Q: The target is a flavodoxin domain-containing protein from Corynebacterium: MTQVLYQSTYGATRRYAEALARRLGTTAEPLDDPARPPGPGDAADAGPLVVLSPVLGPTIAAASYAARHDLGGRPVACVAVGMTLVEEARRKDQMAGILGDKAPRVSRFYLPGALYYSRLSTAHRQILRGIVGALRLKPGKSENERAMIRAYNKDVDRVDLGELEPIVEWAKSFSA

The starting design is a 64-residue minibinder: DDFDLDEFPPELRPFLRFQFRILRKHFFEDDEEFQEFLRQFEDFYKRSGGDEGAVYIAFFNMLN

Structure prediction before any mutation:
């Protein structure tokens, strides 16, 4: 049985985690204590583990969690949810650096997230204003940088549950 | 709120100082948590090969 753990800040990761768990016949469990190991820790026949979290700047809690704990012989996938355009995020593969020596044994997926300007605190809006202000002065903007400017003052929801399909297939590949 | 930004190019430092002051004050409950985040940010920047565009998207992802 696949175990599905997640952290979520604004709900996009939770939406993905719950939809994934439903497709796999299980429940998504919040990762409330990152110090706690992922469950039975039982040897080679433990089911797959999927850990989902948002990208939060340089950090991806799912990857940090996998890096921190003994994974035994389990198949493990880490899923990052973020606002970086999907092609760029998959090419850069931010989680590999966080996973370190575990990167070859941990499958990694990236899913498009959401950013709701209307839900941001004043502090969060100041972060965004600073980014856009700096980017507008920058010559030679990348596609990601142009997308950030376009998202200013807007609710942007790029969540696409169809993007879960490769993760569902990955998890099912370990079932007889 | 005097951050060690020596790993970053001088042209990014005013922007980073502004952003890190906001994050320090509003996103972290204690200084040790923030200092670990700052170390992780420095590592992230180095792994990007000093990509200034990666800095902007990293802060954008703080709002995700």
């Amino acid at each position: 049985m696949t175990q599905v753990l997640y952290q979520s800040t604004y709900g996009a990761t939770r939406r993905y985690a719950e939809a994934l768990a439903r497709r796999l016949g299980t429940t998504a469990e919040p990762l409330d204590d990152p110090a706690r190991p992922p469950g039975p820790g039982d040897a080679a026949d433990a089911g797959p583990l999927v850990v989902l979290s948002p990208v939060l700047g340089p950090t991806i809690a799912a990857a940090s969690y996998a890096a921190r704990h003994d994974l035994g012989g389990r198949p493990v996938a880490c899923v990052a949810v973020g606002m970086t355009l999907v092609e760029e995020a998959r090419r850069k593969d931010q989680m590999a650096g966080i996973l370190g020596d575990k990167a070859p044994r941990v499958s990694r997926f990236y899913l498009p997230g959401a950013l709701y300007y209307s839900r941001l605190s004043t502090a969060h809006r100041q972060i965004l204003r600073g980014i856009v202000g700096a980017l507008r002065l920058k010559p030679g903007k990348s596609e990601n940088e142009r997308a950030m400017i376009r998202a200013y003052n807007k609710d942007v929801d790029r969540v696409d549950l169809g993007e879960l399909e490769p993760i569902v297939e990955w998890a099912k590949s370990f079932s007889a | 709120d005097d951050f060690d930004l020596d790993e970053f190019p001088p042209e990014l430092r005013p922007f980073l100082r502004f952003q890190f002051r906001i994050l320090r004050k509003h996103f972290f409950e204690d200084d040790e948590e923030f200092q670990e985040f700052l170390r992780q940010f420095e590592d992230f920047y180095k792994r990007s090969g000093g990509d200034e565009g990666a800095v902007y998207i990293a802060f954008f992802n703080m709002l995700n």

Where do they meet?

A: The binder's third helix lies between the target's loops around G57 and M83 and its helices carrying I131 and M148. The first helix runs along target residues A123 to A134, and the second covers target P58. All structures and effects described here are computed predictions, untested by experiment.

Q: What happens with Q19Y, I22Y and F37V together?

A: The mutant ranks far lower. In the starting binder, Q19 hydrogen-bonds to the target's I127 backbone, I22 rests against target A123, Q126 and I127, and F37 touches target P58. Two bulky tyrosines may crowd the first helix's contact face, but the mutant cannot be placed reliably, and no single substitution can be blamed.

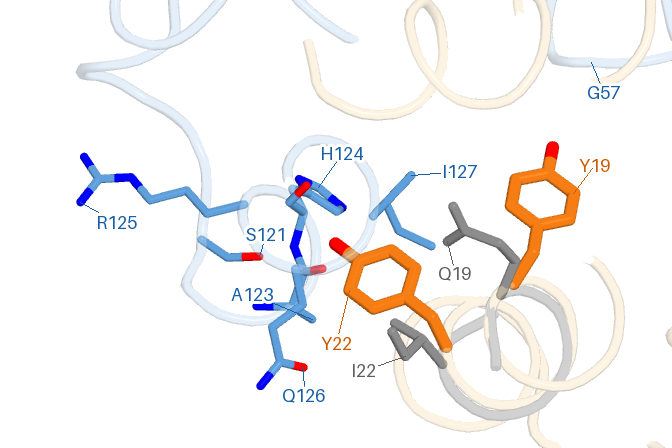
Q19Y and I22Y are overlaid on the earlier pose near target A123, Q126 and I127, with old side chains gray, new ones orange and target residues blue. Only one of the repeated predictions is pictured each time, with dashes for its possible hydrogen bonds; the text goes by what most predictions agree on, which may be fewer bonds.

Q: What about F60V, in the third helix?

A: It brings a large predicted loss. The phenylalanine reaches target M83, L115, L128, I131, M148 and A151, whereas valine keeps only M148. The small side chain probably leaves much of this hydrophobic pocket empty.

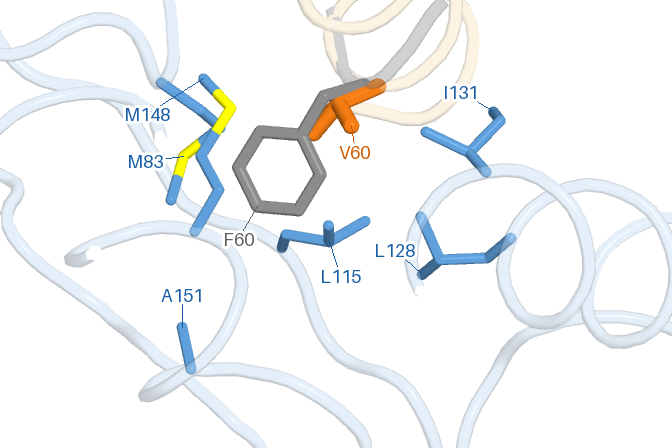
F60V is shown with target M83, L115, L128, I131, M148 and A151.

Q: How does L63I fare?

A: It ranks lower. Isoleucine retains leucine's contacts with target L115, H124 and L128 but loses L120 and I127. The two side chains are the same size, so shape is the likely cause: branching next to the backbone may suit this end of the third helix less well.

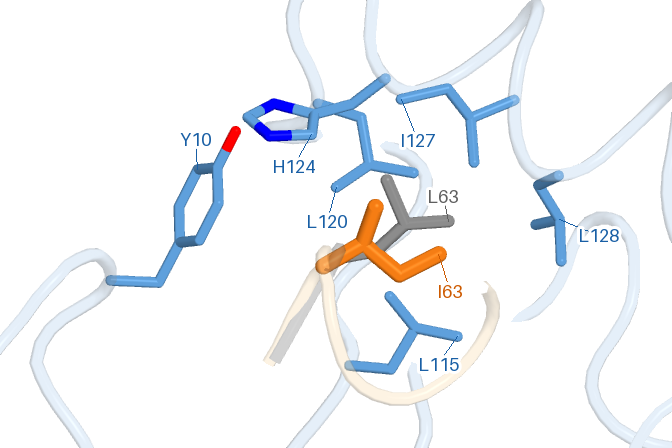
L63I appears among target L115, L120, H124, I127 and L128.

Q: And N64Q, at the binder's C-terminus?

A: This is expected to enhance affinity, and the mutant becomes the working design. Asparagine hydrogen-bonds to the target's V55 backbone and lies against G82 and M83. Glutamine keeps that bond, adds one to the target's V81 backbone, and shifts its packing to target P54. Its extra methylene seems to let the amide bridge two stretches of backbone.

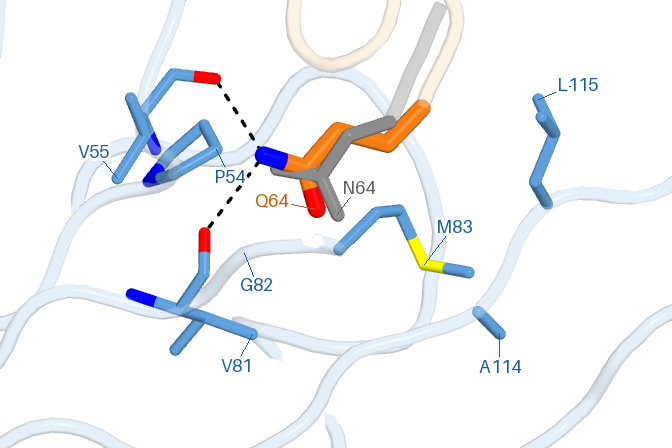
N64Q is shown beside target P54, V55, V81, G82 and M83.

Q: What does Q40K do in the second helix?

A: It is expected to reduce affinity sharply. Both side chains touch target P58. Elsewhere, binder F15, I57 and L63 lose contact with target G130, T84 and L115, respectively, although binder Q64 gains a hydrogen bond to the target's M83 backbone. The new charge may shift how the binder sits, but the local contacts do not explain the drop.

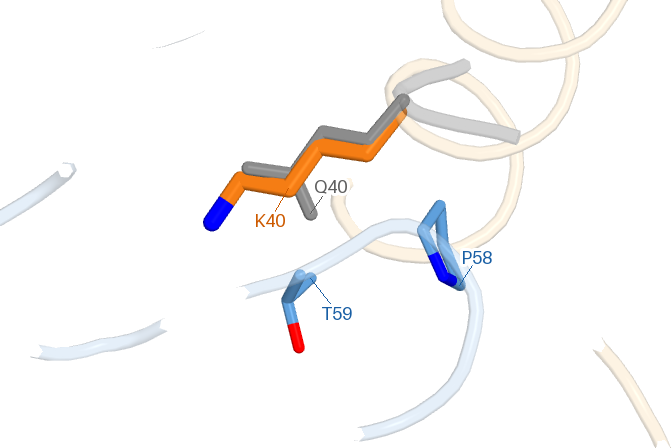
Q40K is drawn next to target P58 and T59.

Q: Suppose Q40V, M62Y and Q64M are combined?

A: That mutant ranks far lower. Binder V40 still meets target P58, and Y62, like methionine, meets target L56 and G57. Binder M64 lies against target V81, G82, M83 and G113 but lacks glutamine's hydrogen bonds. Losing them is a plausible cost, though the other substitutions may contribute.

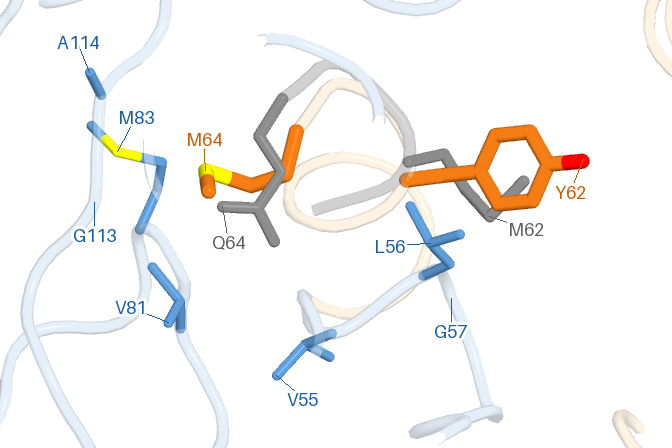
Q64M and M62Y appear with target V55, L56, G57, V81 and M83.

Q: What comes of F18V, in the first helix?

A: A large predicted loss follows. The phenylalanine only grazes target Q126 and G130, and valine makes no lasting contact. Binder Q19 also loses its hold on target I127, and binder I22 separates from target Q126. The ring may help position the helix, which would matter more than its own light contact suggests.

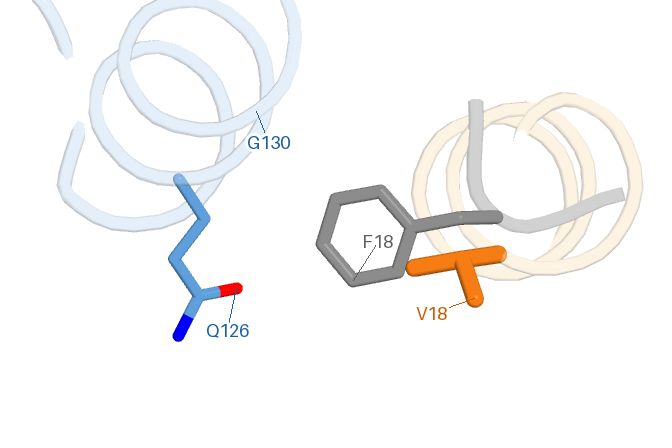
F18V is shown near target Q126 and G130.

Q: How about F27M, F41V and N61Y?

A: Together they rank far lower, with no dependable bound arrangement. In the working design, F27 touches target A123, H124 and I127, and F41 touches target P58. Binder N61 sits against target V55 and hydrogen-bonds to T84 and the M83 backbone. Tyrosine may be too large for that polar niche, but its effect is not isolated.

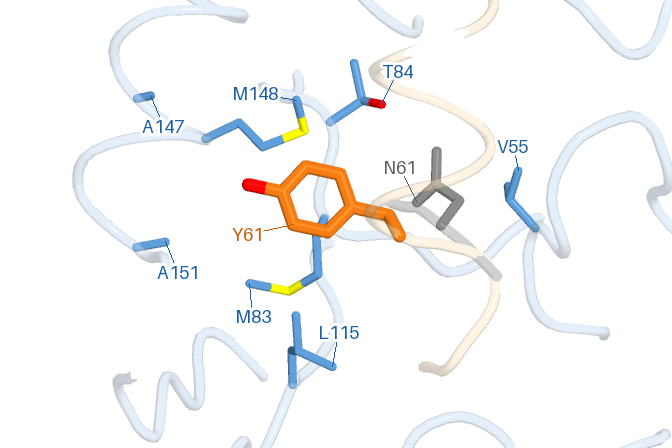
N61Y is drawn among target V55, M83, T84 and M148.

Q: What about I22M, F37M and E52M?

A: The ranking is essentially unchanged, and these substitutions are not kept. Binder M22 holds target A123 and I127 but loses Q126, while M37 adds target T59 to P58. Neither side chain at binder position 52 steadily touches the target. Binder Q19 trades target I127, hydrogen bond included, for I131, so that bond appears dispensable here. Flexible methionines may be adequate replacements, or opposing effects may cancel.

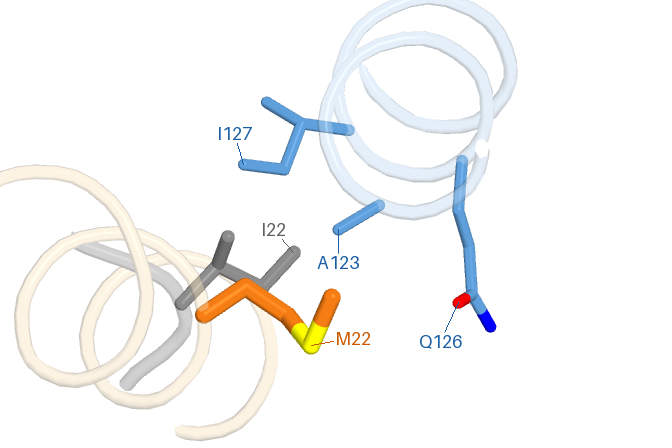
I22M appears beside target A123, Q126 and I127.

Q: And I22A alone?

A: This is expected to reduce affinity greatly. Alanine reaches only target I127, giving up A123 and Q126, and binder F15 and Q19 lose target G130 and I127, respectively. Taken with the methionine mutant, this suggests that position 22 needs enough hydrophobic bulk to span the gap between the helices.

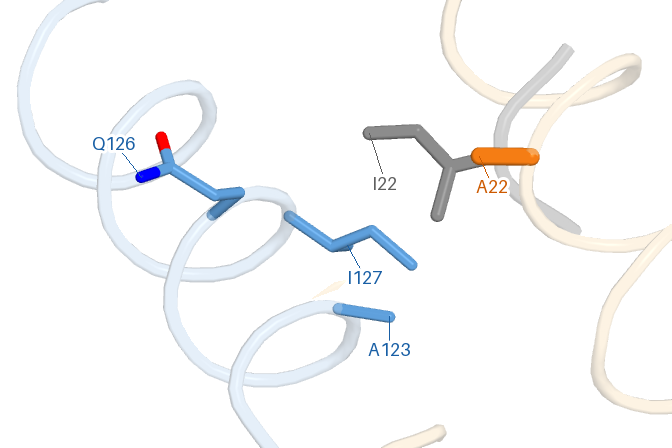
I22A is shown with target A123, Q126 and I127.

Q: What is the effect of R47H, in the second helix?

A: It ranks lower. Arginine reaches target G97, while histidine has no stable contact. No salt bridge to the target is involved, so the difference may lie in reach.

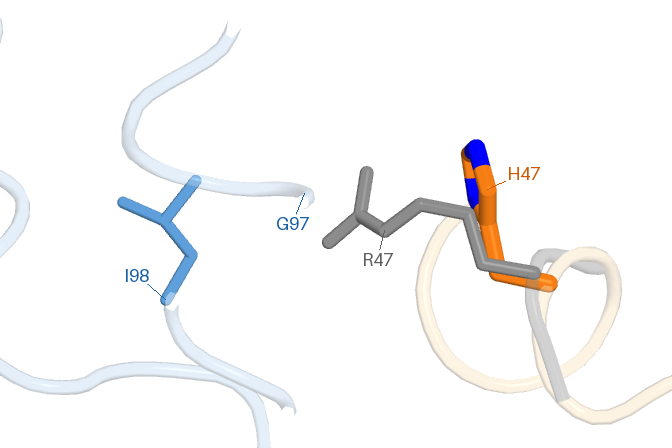
R47H is drawn near target G97 and I98.

Q: What does E52A do in the third helix?

A: It gives a predicted loss. Neither glutamate nor alanine touches the target consistently, so the contacts offer no explanation.

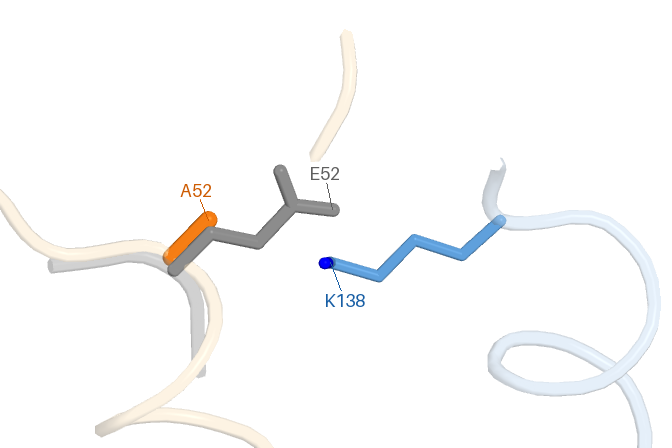
E52A is shown with target K138.

Q: How do Q19M, A58D and Q64N fare together?

A: They rank far lower, and the binder's placement becomes uncertain. In the working design, Q19 bonds to the target's I127 backbone, A58 nestles against target G57 with a hydrogen bond between their backbones, and Q64 bridges target V55 and V81. Asparagine at 64 already ranks below glutamine, and aspartate at 58 may force a charge into a tight space, but their shares cannot be separated.

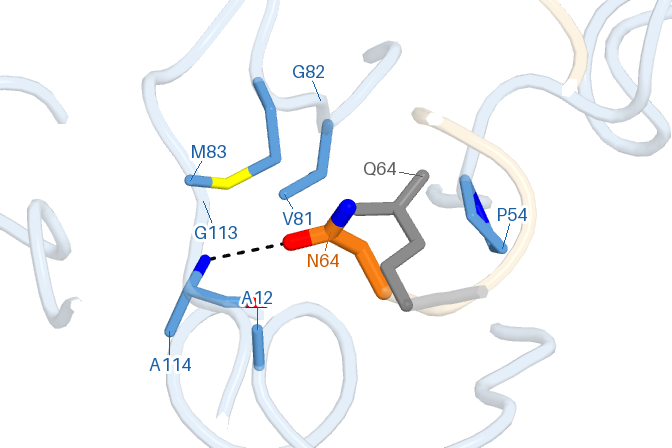
Q64N appears among target P54, V81, G82 and M83.

Q: What about F41M, F44Y and L63V?

A: The predicted loss is large. Binder M41 still touches target P58, and Y44 keeps target P58 and Q94. Binder V63 retains target L115, H124 and L128 but loses I127, and binder I57 parts from target T84. Valine branches next to the backbone as isoleucine does, so the result echoes L63I, although the added hydroxyl at 44 could also matter.

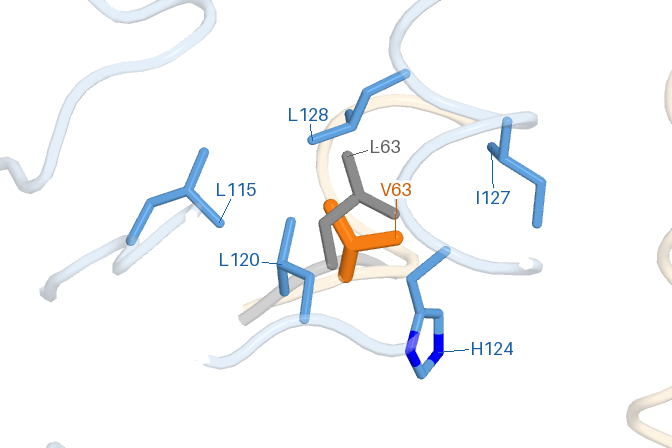
L63V is drawn with target L115, L120, H124, I127 and L128.

Q: And F41M with G53E and I57M?

A: This mutant ranks higher and becomes the working design. Where binder G53 only brushes target E145, glutamate packs against it and hydrogen-bonds to target S142, despite lying near the negative charges of E88 and E145. Binder M57 keeps isoleucine's contacts with target T84, N144 and M148, and M41 stays on target P58. Binder F60 picks up target I131, while binder Y56 loses target K138. The new hydrogen bond may outweigh the repulsion, but the predicted gain belongs to the three substitutions together.

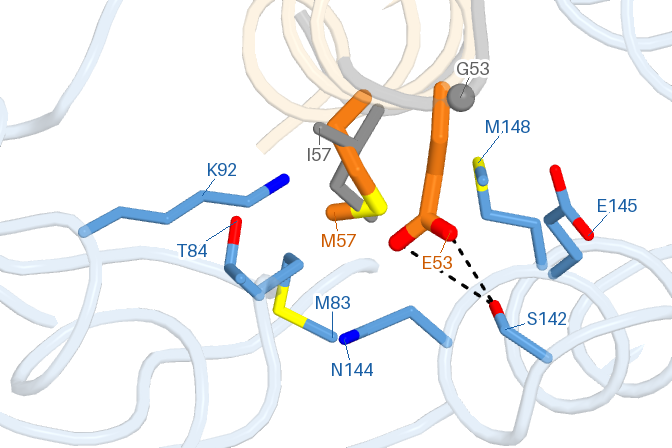
I57M and G53E appear near target T84, S142, N144, E145 and M148.

Q: What happens with F44M, E53M and F59V?

A: The mutant ranks far lower and has no trustworthy docked position. In the working design, F44 covers target P58 and Q94, E53 bonds to target S142, and F59 touches target I131. Removing two aromatic rings and a hydrogen-bonding side chain may weaken several parts of the interface at once.

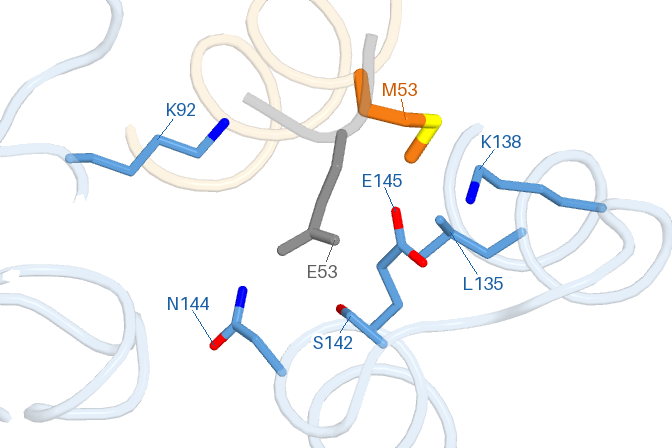
E53M is shown with target K92, K138, S142 and E145.

Q: What does D6S do?

A: It leaves the ranking about level and is not carried forward. This binder loop position makes no persistent target contact with either side chain, which fits the lack of change.

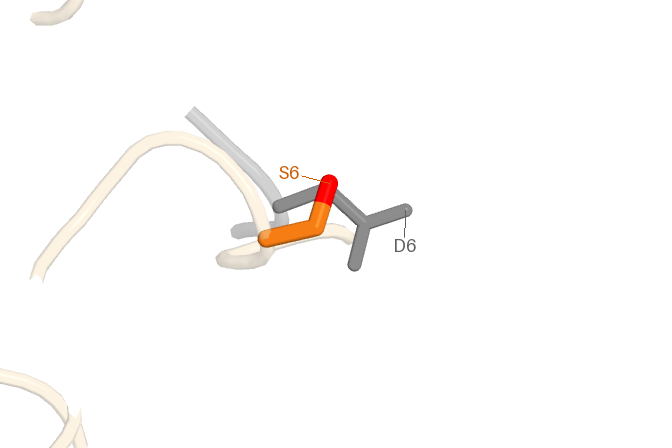
D6S is shown with no target residue close enough to draw.

Q: Which design ranks highest overall?

A: The one carrying F41M, G53E, I57M and N64Q, which ranks far higher than the start and has a confidently predicted interface. Its sequence is: DDFDLDEFPPELRPFLRFQFRILRKHFFEDDEEFQEFLRQMEDFYKRSGGDEEAVYMAFFNMLQ

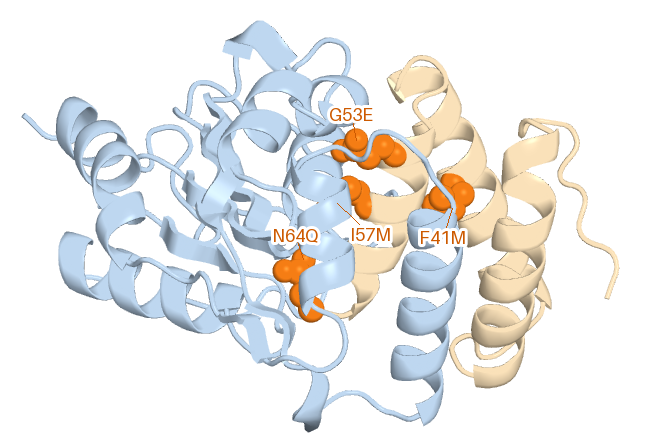
The whole complex has the target in pale blue and the binder in pale orange, with side chains that differ from the start as orange spheres.

Q: What does this target want from a binder?

A: The predictions favor a third helix with a large hydrophobic side chain, F60, in the pocket lined by target M83, L115 and M148, and leucine at binder position 63 against target H124, I127 and L128. Beside these, they favor amides that bond to the target's backbone: Q64 has direct support, while N61 is changed only in combination. Binder E53, M57 and M41 are favored as a set.

In the first helix, they favor aromatic F18 and a sizable hydrophobic residue at 22 facing target I127. In the second, they retain a largely nonpolar cover over target P58, and prefer Q40 to lysine and R47 to histidine.

They disfavor shrinking binder positions 18, 22 or 60, branching next to the backbone at 63, and alanine at 52. Tyrosine at 19, 22 or 61 and aspartate at 58 also look risky, though that evidence comes only from combined substitutions.